# An antibody Fv against UPF0235 protein GXY50_01220

The target was UPF0235 protein GXY50_01220 from a Syntrophomonadaceae bacterium.

Target sequence: MAVSVWQDGICLEIKVQPRSSRNKLVGNQQGIWKVKLTAPPVDGEANQALVSFLADIFGVSKQSVKILRGDTSKLKLVGIHGVSPGQAAEVLENLSGKK

Starting Fv, numbered sequentially along each chain: VH: QVQLQQSGADLVRPGASVKLSCTASGFTLGDVRLHWVKQRPEQGLEWIGRIEAADGETKYAPKFQDKATLTADTSSNTAYLQLSSLTSEDTAVYYCGRWGINSSWGQGTTLTVSS VL: DIVMTQSQKLMSTSVGDRVSITCKASQIVDNFLAWYQQKPGQSPKPLIYLASLRHTGVPDRFTGSGSGTDFTLTINNVQSDDLADYFCLQRIQFPATFGAGTKLELK

Backbone model:
């Protein structure tokens, strides 16, 4: 499952690729979303960039986006308040280029 | 149900400052990024900036960096746009809005700067 | 700054027609492109976000397409209520920027 229910929102498994040329949702492999970030892999910077990028994607505040596991790992579990699983799936498919 | 209610039209003199308000109902302002936009008939729509109401973090378009100040009061669910050193170029309709999945715009505030 | 160009300022159409309004970005904006409808004296009404996703309540005769730099808003079976200004917005980078708009009117 690419998008799971979590509290009043969703959670996602995300693999982060830092030091990229731009922030981009690249795709999904086996339920894990791949996200490129320009930020370096330094503690906190990649996490802040990921939170901000996901907030922009879903149109929510940064406080609605929480890293639930993987603070120091490239593979992260991220929760997002205020977005339904159906809305999230539609948005993520759109951004990954499957159209 | 979801609504952004903006303050009423204002007429001010050059050189003054004004503070325009935008109050959210049906959602919590601290859960969104709120944008401000200027509209003039011949210049179209210009993005002023946005604010994270929960922590007050702002981004401004360079053109508005020294003109506009964005603030928010989460206890009253209200955001503010302050415009300083007003000139005739500041005569416009000003909108607040949330964008993305849940998109809505306030009704606009007409500001007239006149001697 | 990313320039958003709507090359047609005015388009004339008839009720029942199909109309396509274009928007071109000076740089890649991926799918971070929105479409708005605005009638005189009113605030912009959201139609499309992320290039192709309709907002709730928007009739399915409104379709967004395109990605990267070239985007199209298509209105099928134009109704008299669709006569308005239409403009695009990119929000991939700050400052967010708008197209100048395309006015849709009846022949």
């Amino acid at each position: 499952m690419a998008v799971s229910v979590w509290q009043d929102g969703i959670c996602l498994e995300i693999k982060v690729q830092p030091r990229s040329s731009r922030n981009k949702l690249v795709g999904n492999q086996q339920g894990i979303w791949k996200v490129k970030l320009t930020a370096p892999p330094v503690d906190g910077e990649a996490n802040q960039a990921l939170v901000s990028f996901l907030a922009d994607i879903f149109g929510v505040s940064k406080q609605s986006v929480k890293i639930l596991r993987g603070d120091t790992s490239k593979l992260k579990l991220v929760g997002i308040h205020g977005v339904s699983p159906g809305q999230a799936a539609e948005v993520l498919e759109n951004l990954s280029g499957k159209k | 149900q979801v609504q952004l209610q903006q303050s009423g039209a204002d007429l001010v003199r050059p050189g003054a400052s004004v503070k325009l308000s935008c109050t959210a109902s049906g959602f919590t302002l601290g859960d969104v990024r709120l944008h401000w936009v200027k509209q003039r008939p011949e210049q179209g729509l210009e993005w002023i900036g946005r604010i994270e109401a929960a922590d007050g973090e702002t981004k401004y378009a360079p053109k508005f960096q020294d003109k506009a100040t964005l603030t928010a009061d989460t206890s009253s669910n209200t955001a503010y746009l302050q415009l300083s050193s007003l000139t005739s170029e500041d005569t416009a309709v000003y909108y607040c809005g949330r964008w993305g999945i849940n998109s809505s715009w306030g009704q606009g505030t007409t500001l007239t700067v006149s001697s | 700054d990313i320039v958003m160009t709507q090359s047609q300022k005015l388009m004339s159409t008839s009720v029942g027609d199909r109309v396509s309004i274009t928007c071109k970005a000076s740089q890649i904006v991926d799918n971070f492109l929105a479409w708005y409808q605005q009638k005189p004296g009113q605030s912009p009404k959201p139609l499309i976000y992320l290039a192709s996703l309709r907002h709730t309540g928007v009739p399915d005769r409104f379709t967004g397409s395109g990605s990267g730099t070239d985007f199209t808003l298509t209105i099928n079976n134009v109704q008299s209520d669709d006569l308005a200004d239409y403009f695009c917005l990119q929000r991939i980078q700050f400052p967010a920027t708008f197209g100048a708009g395309t006015k849709l009117e009846l022949k």

All structures and changes in binding described here were predicted by computation, and none was measured.

## The target's basic side chains

The mutant VH E52->Q + VH G100->Q + VL N31->T + VL S52->D greatly underperformed the starting design in silico. No reliable complex emerged, so new contacts could not be read. Originally, VH E52 lay against target K62 and hydrogen-bonded to its backbone, VH G100 grazed target G59, and VL N31 and S52 hydrogen-bonded to target N94. Disturbing both polar sites together may have been too much.

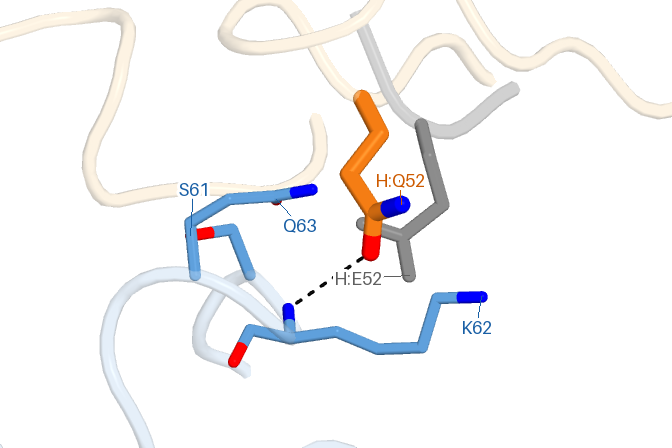
VH E52->Q near target S61, K62 and Q63, with the old side chain gray, the new one orange and target residues blue. Each close-up shows one of several predicted models, with close polar atoms joined by dashes; a bond that most other predictions lack is treated as absent in the text.

VL D30->I was predicted to be deleterious. The CDR-L1 aspartate had formed salt bridges with target R22 and K24, whereas isoleucine rested against target K98. Small gains nearby, including VL L50 on target L95, did not compensate. This lone edit suggested that the basic patch needed a negative partner.

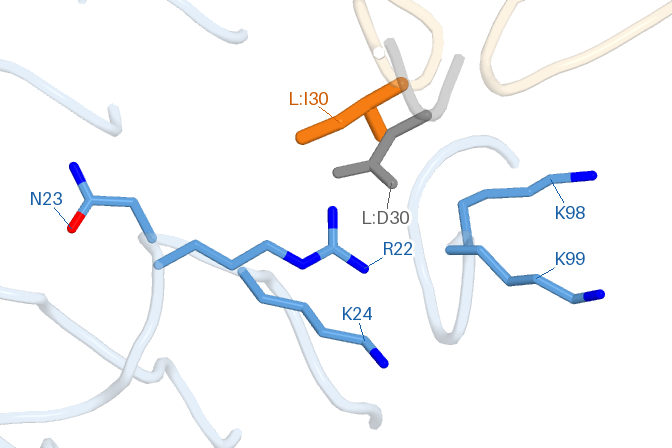
VL D30->I with target R22, N23, K24, K98 and K99.

## The hydrophobic face and its polar borders

With VH G30->D + VH I101->W + VL F32->L + VL S52->F, predicted binding fell sharply, and the Fv had no dependable placement. VH I101 had nestled among target F58, Q87 and V91, and VL F32 against target I57 and L95. The VH G30 backbone had hydrogen-bonded to target S61 and Q63, and VL S52 to target N94. Tryptophan may have overfilled the isoleucine's site, but no edit could be singled out.

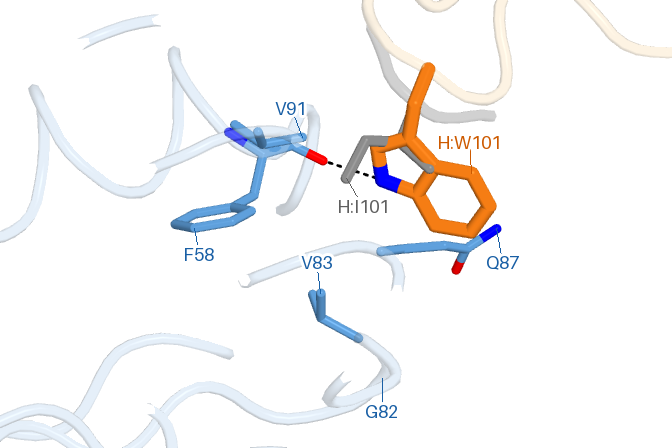
VH I101->W with target F58, G82, V83, Q87 and V91.

VH E52->N + VL D30->Y + VL L50->Y + VL R91->K was predicted to be strongly deleterious. The binding mode became uncertain. The edits removed the acid facing target R22 and K24, shortened the residue beside target K62, enlarged the leucine on target V91 and replaced the arginine bonded to the target D56 backbone. Only the loss of VL D30 had separate evidence against it.

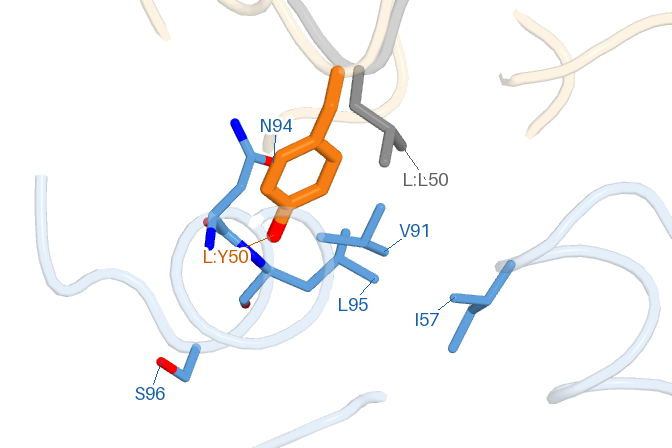
VL L50->Y, laid onto the earlier design's pose, with target I57, V91, N94, L95 and S96.

The mutant VH R33->L + VL F32->W + VL Y49->F + VL L53->R also fell far behind in silico, without a trustworthy structure. Leucine could not reproduce the bonds from VH R33 to target S52 and D56. Framework residue VL Y49 had hardly reached the target, but VL F32 and L53 had covered its nonpolar surface, the latter at E90, V91 and N94. Added bulk or charge there may have fitted poorly.

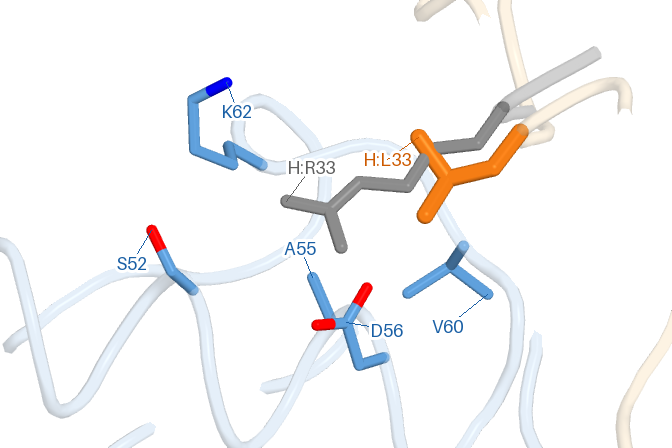
VH R33->L with target S52, A55, D56, V60 and K62.

Predicted binding was reduced by VH D31->Y + VH A54->T + VL Y49->R + VL R91->M. VH Y31 kept the backbone-to-backbone bond with target S61 but traded a hydrogen bond to target Q63 for packing, while VH T54 touched Q63 as alanine had. VL R49 gained a salt bridge with target E90, and VL M91 lost hold of the target. Scattered hydrogen-bond losses, including VH R33 to target S52, may have outweighed the new ion pair.

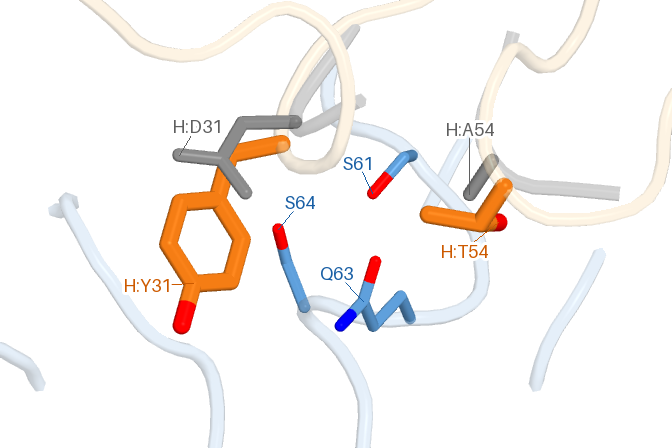
VH D31->Y and VH A54->T with target S61, Q63 and S64.

VH D31->N + VH D55->F + VL Y49->L + VL L50->I underperformed by a wide margin in silico, and its docking was unresolved. VH D31 had bonded to target S61 and Q63, and phenylalanine could not replace the salt bridge from VH D55 to target K62. Both VL edits reshaped the surface facing target V91. The lost charge pair was one plausible cause among several.

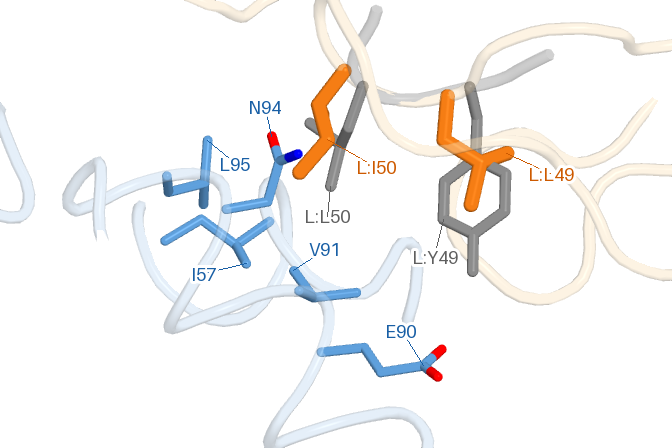
VL L50->I and VL Y49->L with target I57, E90, V91, N94 and L95.

## The stretch from target D56 to Q63

VH R33->P + VL F32->R was predicted to be neutral, so the starting design remained the running best. Proline gave up the bonds to target S52 and D56 and settled against target V60 and S61. VL R32 took over the pairing with D56, at the expense of the phenylalanine's packing on target I57 and L95. Gains and losses apparently cancelled, suggesting that either chain could supply a partner for D56.

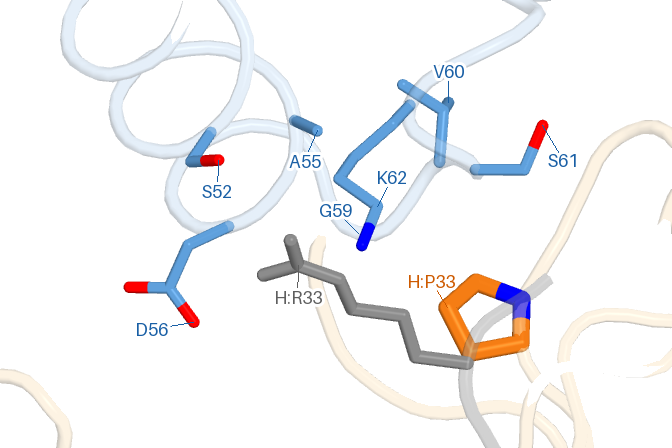
VH R33->P with target S52, A55, D56, G59, V60, S61 and K62.

VH G100->M + VL F32->Y outperformed the starting design in silico and became the running best. Where glycine had only brushed target G59, methionine packed against both I57 and G59. Tyrosine preserved the aromatic contact with target I57 and L95. VL L50 also reached target L95, and VL R91 formed a salt bridge with target D56. Fuller burial of nonpolar surface probably helped, though the two edits were not tested separately.

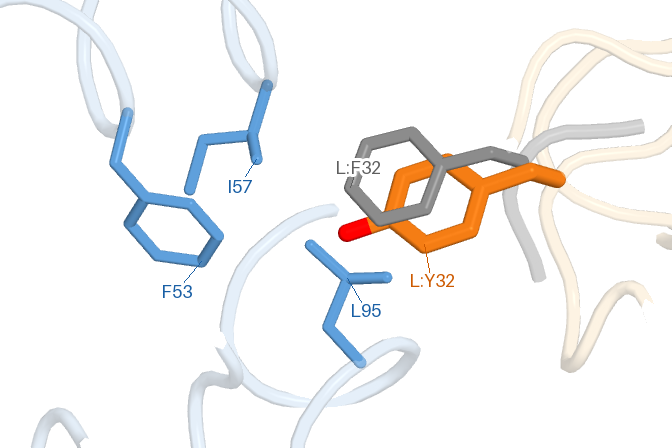
VL F32->Y with target F53, I57 and L95.

VH D31->T left predicted binding essentially unchanged and was not kept. Threonine lost the hydrogen bond to target Q63 but retained the backbone-to-backbone bond with target S61. The main chain therefore seemed to matter more here than the carboxylate.

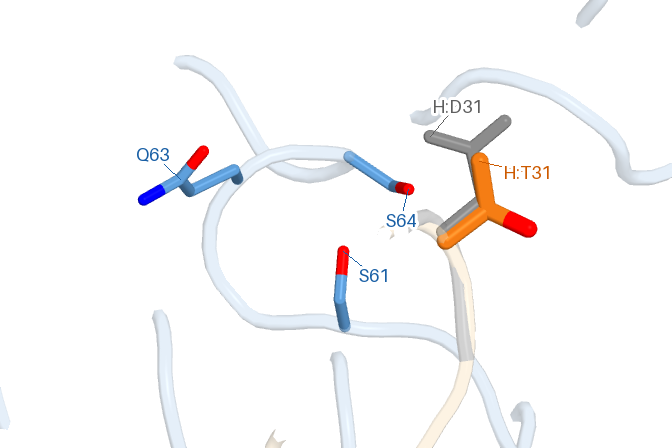
VH D31->T with target S61, Q63 and S64.

For VH A54->Q + VH I101->H + VL Y32->F + VL L53->M, predicted binding was greatly reduced. VH Q54 and VL F32 kept their predecessors' contacts. The more polar VH H101, however, touched target Q87 without reaching F58 or V91, and VL M53 also let go of V91. Hydrogen bonds from VH G30 and D31 to target Q63 disappeared too. Uncovering the hydrophobic patch was a likely contributor.

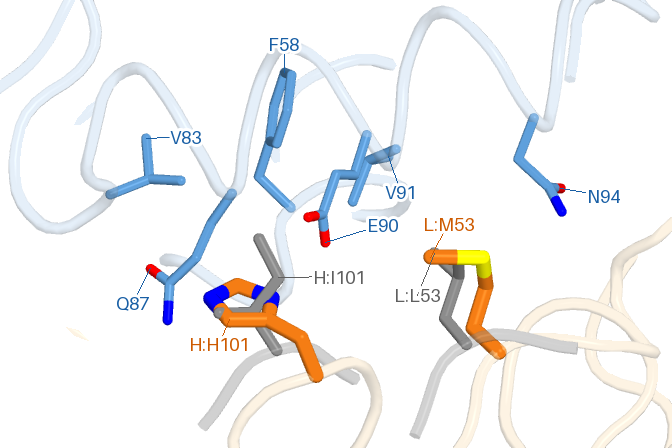
VH I101->H and VL L53->M with target F58, V83, Q87, E90, V91 and N94.

VH G30->S + VL Y32->R underperformed the running best in silico. Serine preserved the backbone bonds to target S61 and Q63. Arginine again exchanged packing on target I57 and L95 for a salt bridge with D56, and VL R91 lost its bond to the D56 backbone. Unlike in the neutral proline mutant, VH R33 was still present, so another cation may have added too little to repay the missing ring.

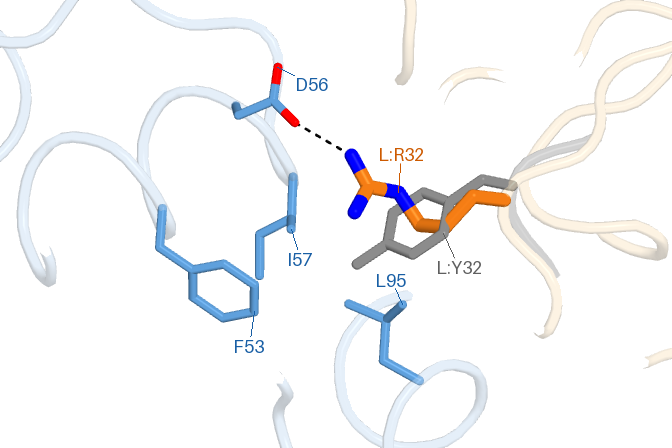
VL Y32->R with target F53, D56, I57 and L95.

On its own, VH E52->W was predicted to be severely deleterious, leaving no credible bound arrangement. Glutamate had fitted against target S61 and K62 and hydrogen-bonded to the K62 backbone. A bulky, uncharged indole probably suited neither the space nor the nearby lysine. The earlier amide replacements were consistent with a need for glutamate, although other edits accompanied them.

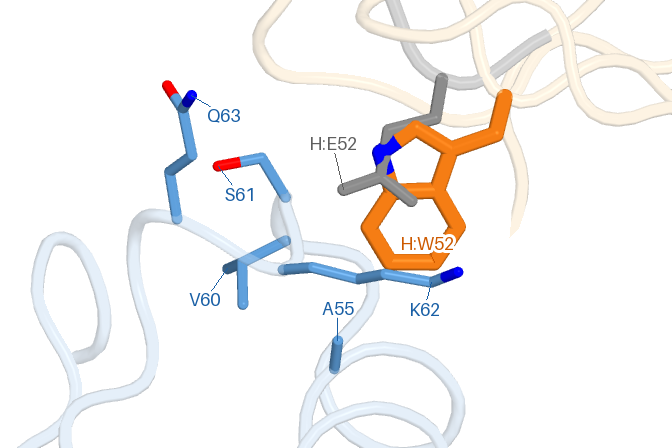
VH E52->W with target A55, V60, S61, K62 and Q63.

## CDR-H3 and the neighboring loops

VH N102->F was predicted to be beneficial and was carried into the running best. Asparagine had only skimmed target G82 and Q87, whereas phenylalanine packed on target V83. VL R91 lost its bond to the target D56 backbone, but the added hydrophobic contact apparently counted for more.

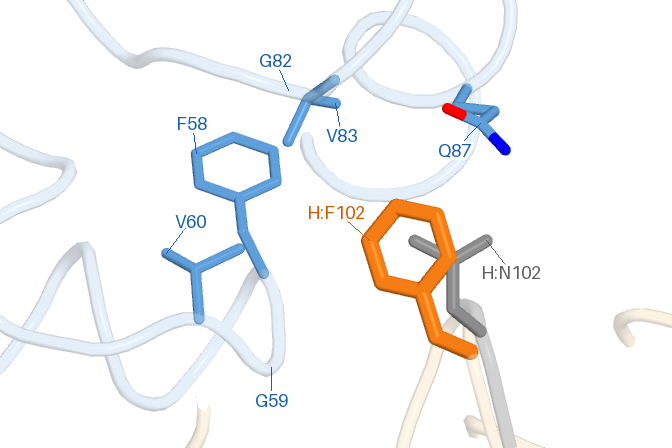
VH N102->F with target F58, G59, V60, G82, V83 and Q87.

Predicted binding dropped steeply with VH I101->V + VL D30->E + VL N31->Y + VL Y32->D. The shorter VH V101 kept target F58 and Q87 but missed V91, while VL E30 maintained the salt bridge to target R22. VL Y31 swapped hydrogen bonds to target N94 for packing on L95 and K98. VL D32 made no stable contact where tyrosine had covered target I57 and L95, and VH D55 lost target K62. Thinner hydrophobic coverage and the broken ion pair may both have contributed.

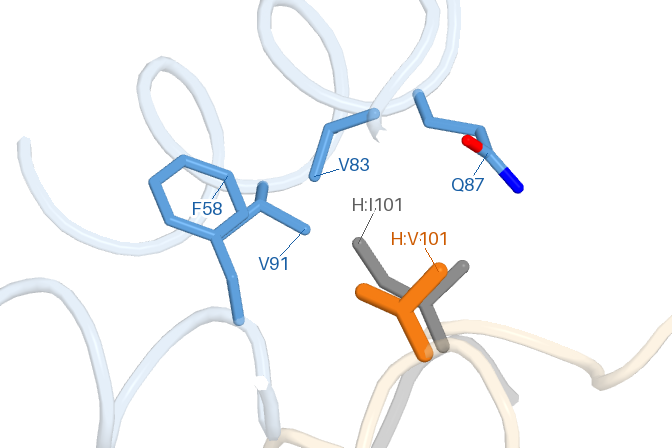
VH I101->V with target F58, V83, Q87 and V91.

The mutant VH G30->L + VH R33->Q + VL N31->Q + VL R91->S outperformed the running best in silico and replaced it. VH Q33 hydrogen-bonded to target D56 and the V60 backbone and packed on V60. Both arginine salt bridges to D56 were gone, but VH R50 formed one instead. VH E52 gained a salt bridge with target K62, and VH F102 reached target V60.

In exchange, VH L30 kept its backbone bond to target S61 but not Q63, VL Q31 gave up the bonds to target N94, and VL S91 made no lasting contact. The reorganization around target D56 and V60 plausibly outweighed these losses, but no individual edit could be credited.

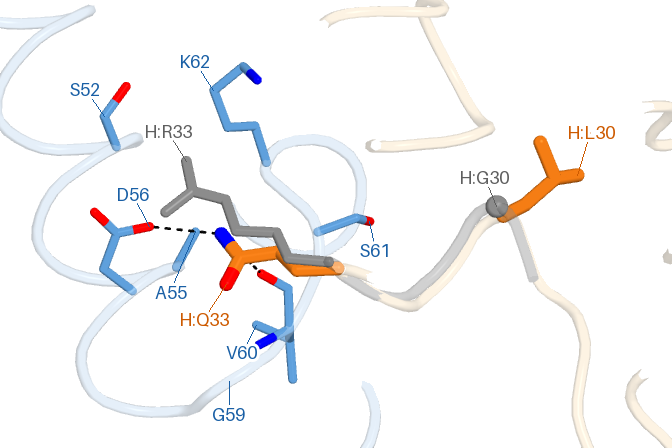
VH R33->Q and VH G30->L with target S52, A55, D56, G59, V60, S61 and K62.

## The complete interface

The best design overall carried VH G30->L + VH R33->Q + VH G100->M + VH N102->F + VL N31->Q + VL F32->Y + VL R91->S. It far outperformed the starting design in silico, and its interface was modelled with confidence.

Its sequence was: VH: QVQLQQSGADLVRPGASVKLSCTASGFTLLDVQLHWVKQRPEQGLEWIGRIEAADGETKYAPKFQDKATLTADTSSNTAYLQLSSLTSEDTAVYYCGRWMIFSSWGQGTTLTVSS VL: DIVMTQSQKLMSTSVGDRVSITCKASQIVDQYLAWYQQKPGQSPKPLIYLASLRHTGVPDRFTGSGSGTDFTLTINNVQSDDLADYFCLQSIQFPATFGAGTKLELK

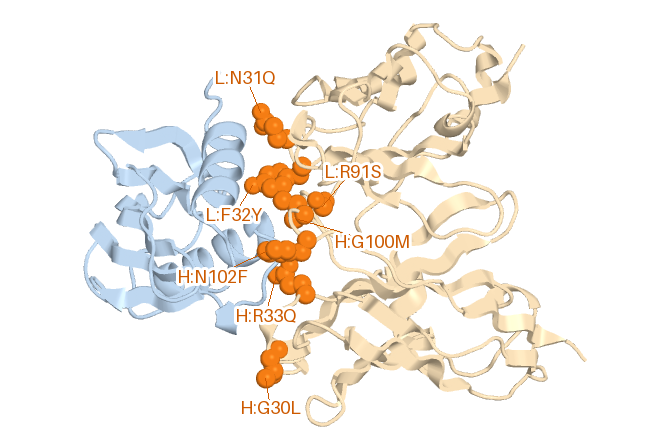
The whole final complex, with the target pale blue, the binder pale orange and side chains that differ from the start as orange spheres.

The predictions favored broad nonpolar coverage of target I57, F58, V60, V83, V91 and L95. This came from methionine, isoleucine and phenylalanine at VH 100 to 102, an aromatic ring at VL 32, and leucines at VL 50 and 53. They also favored acids facing the target's basic residues: VL D30 for R22 and K24, and VH E52, D55 and E57 for K62. Target D56 was well served by VH Q33 and R50, while target S61 was held through the backbone of VH 30 and 31, leaving some freedom of side chain there.

The clearest things to avoid, according to the predictions, were a hydrophobic residue at VL 30 and a large aromatic at VH 52. Less certainly, because other edits were present, they argued against changing the size or polarity of VH I101 and against giving up the VL 32 ring for a charged side chain.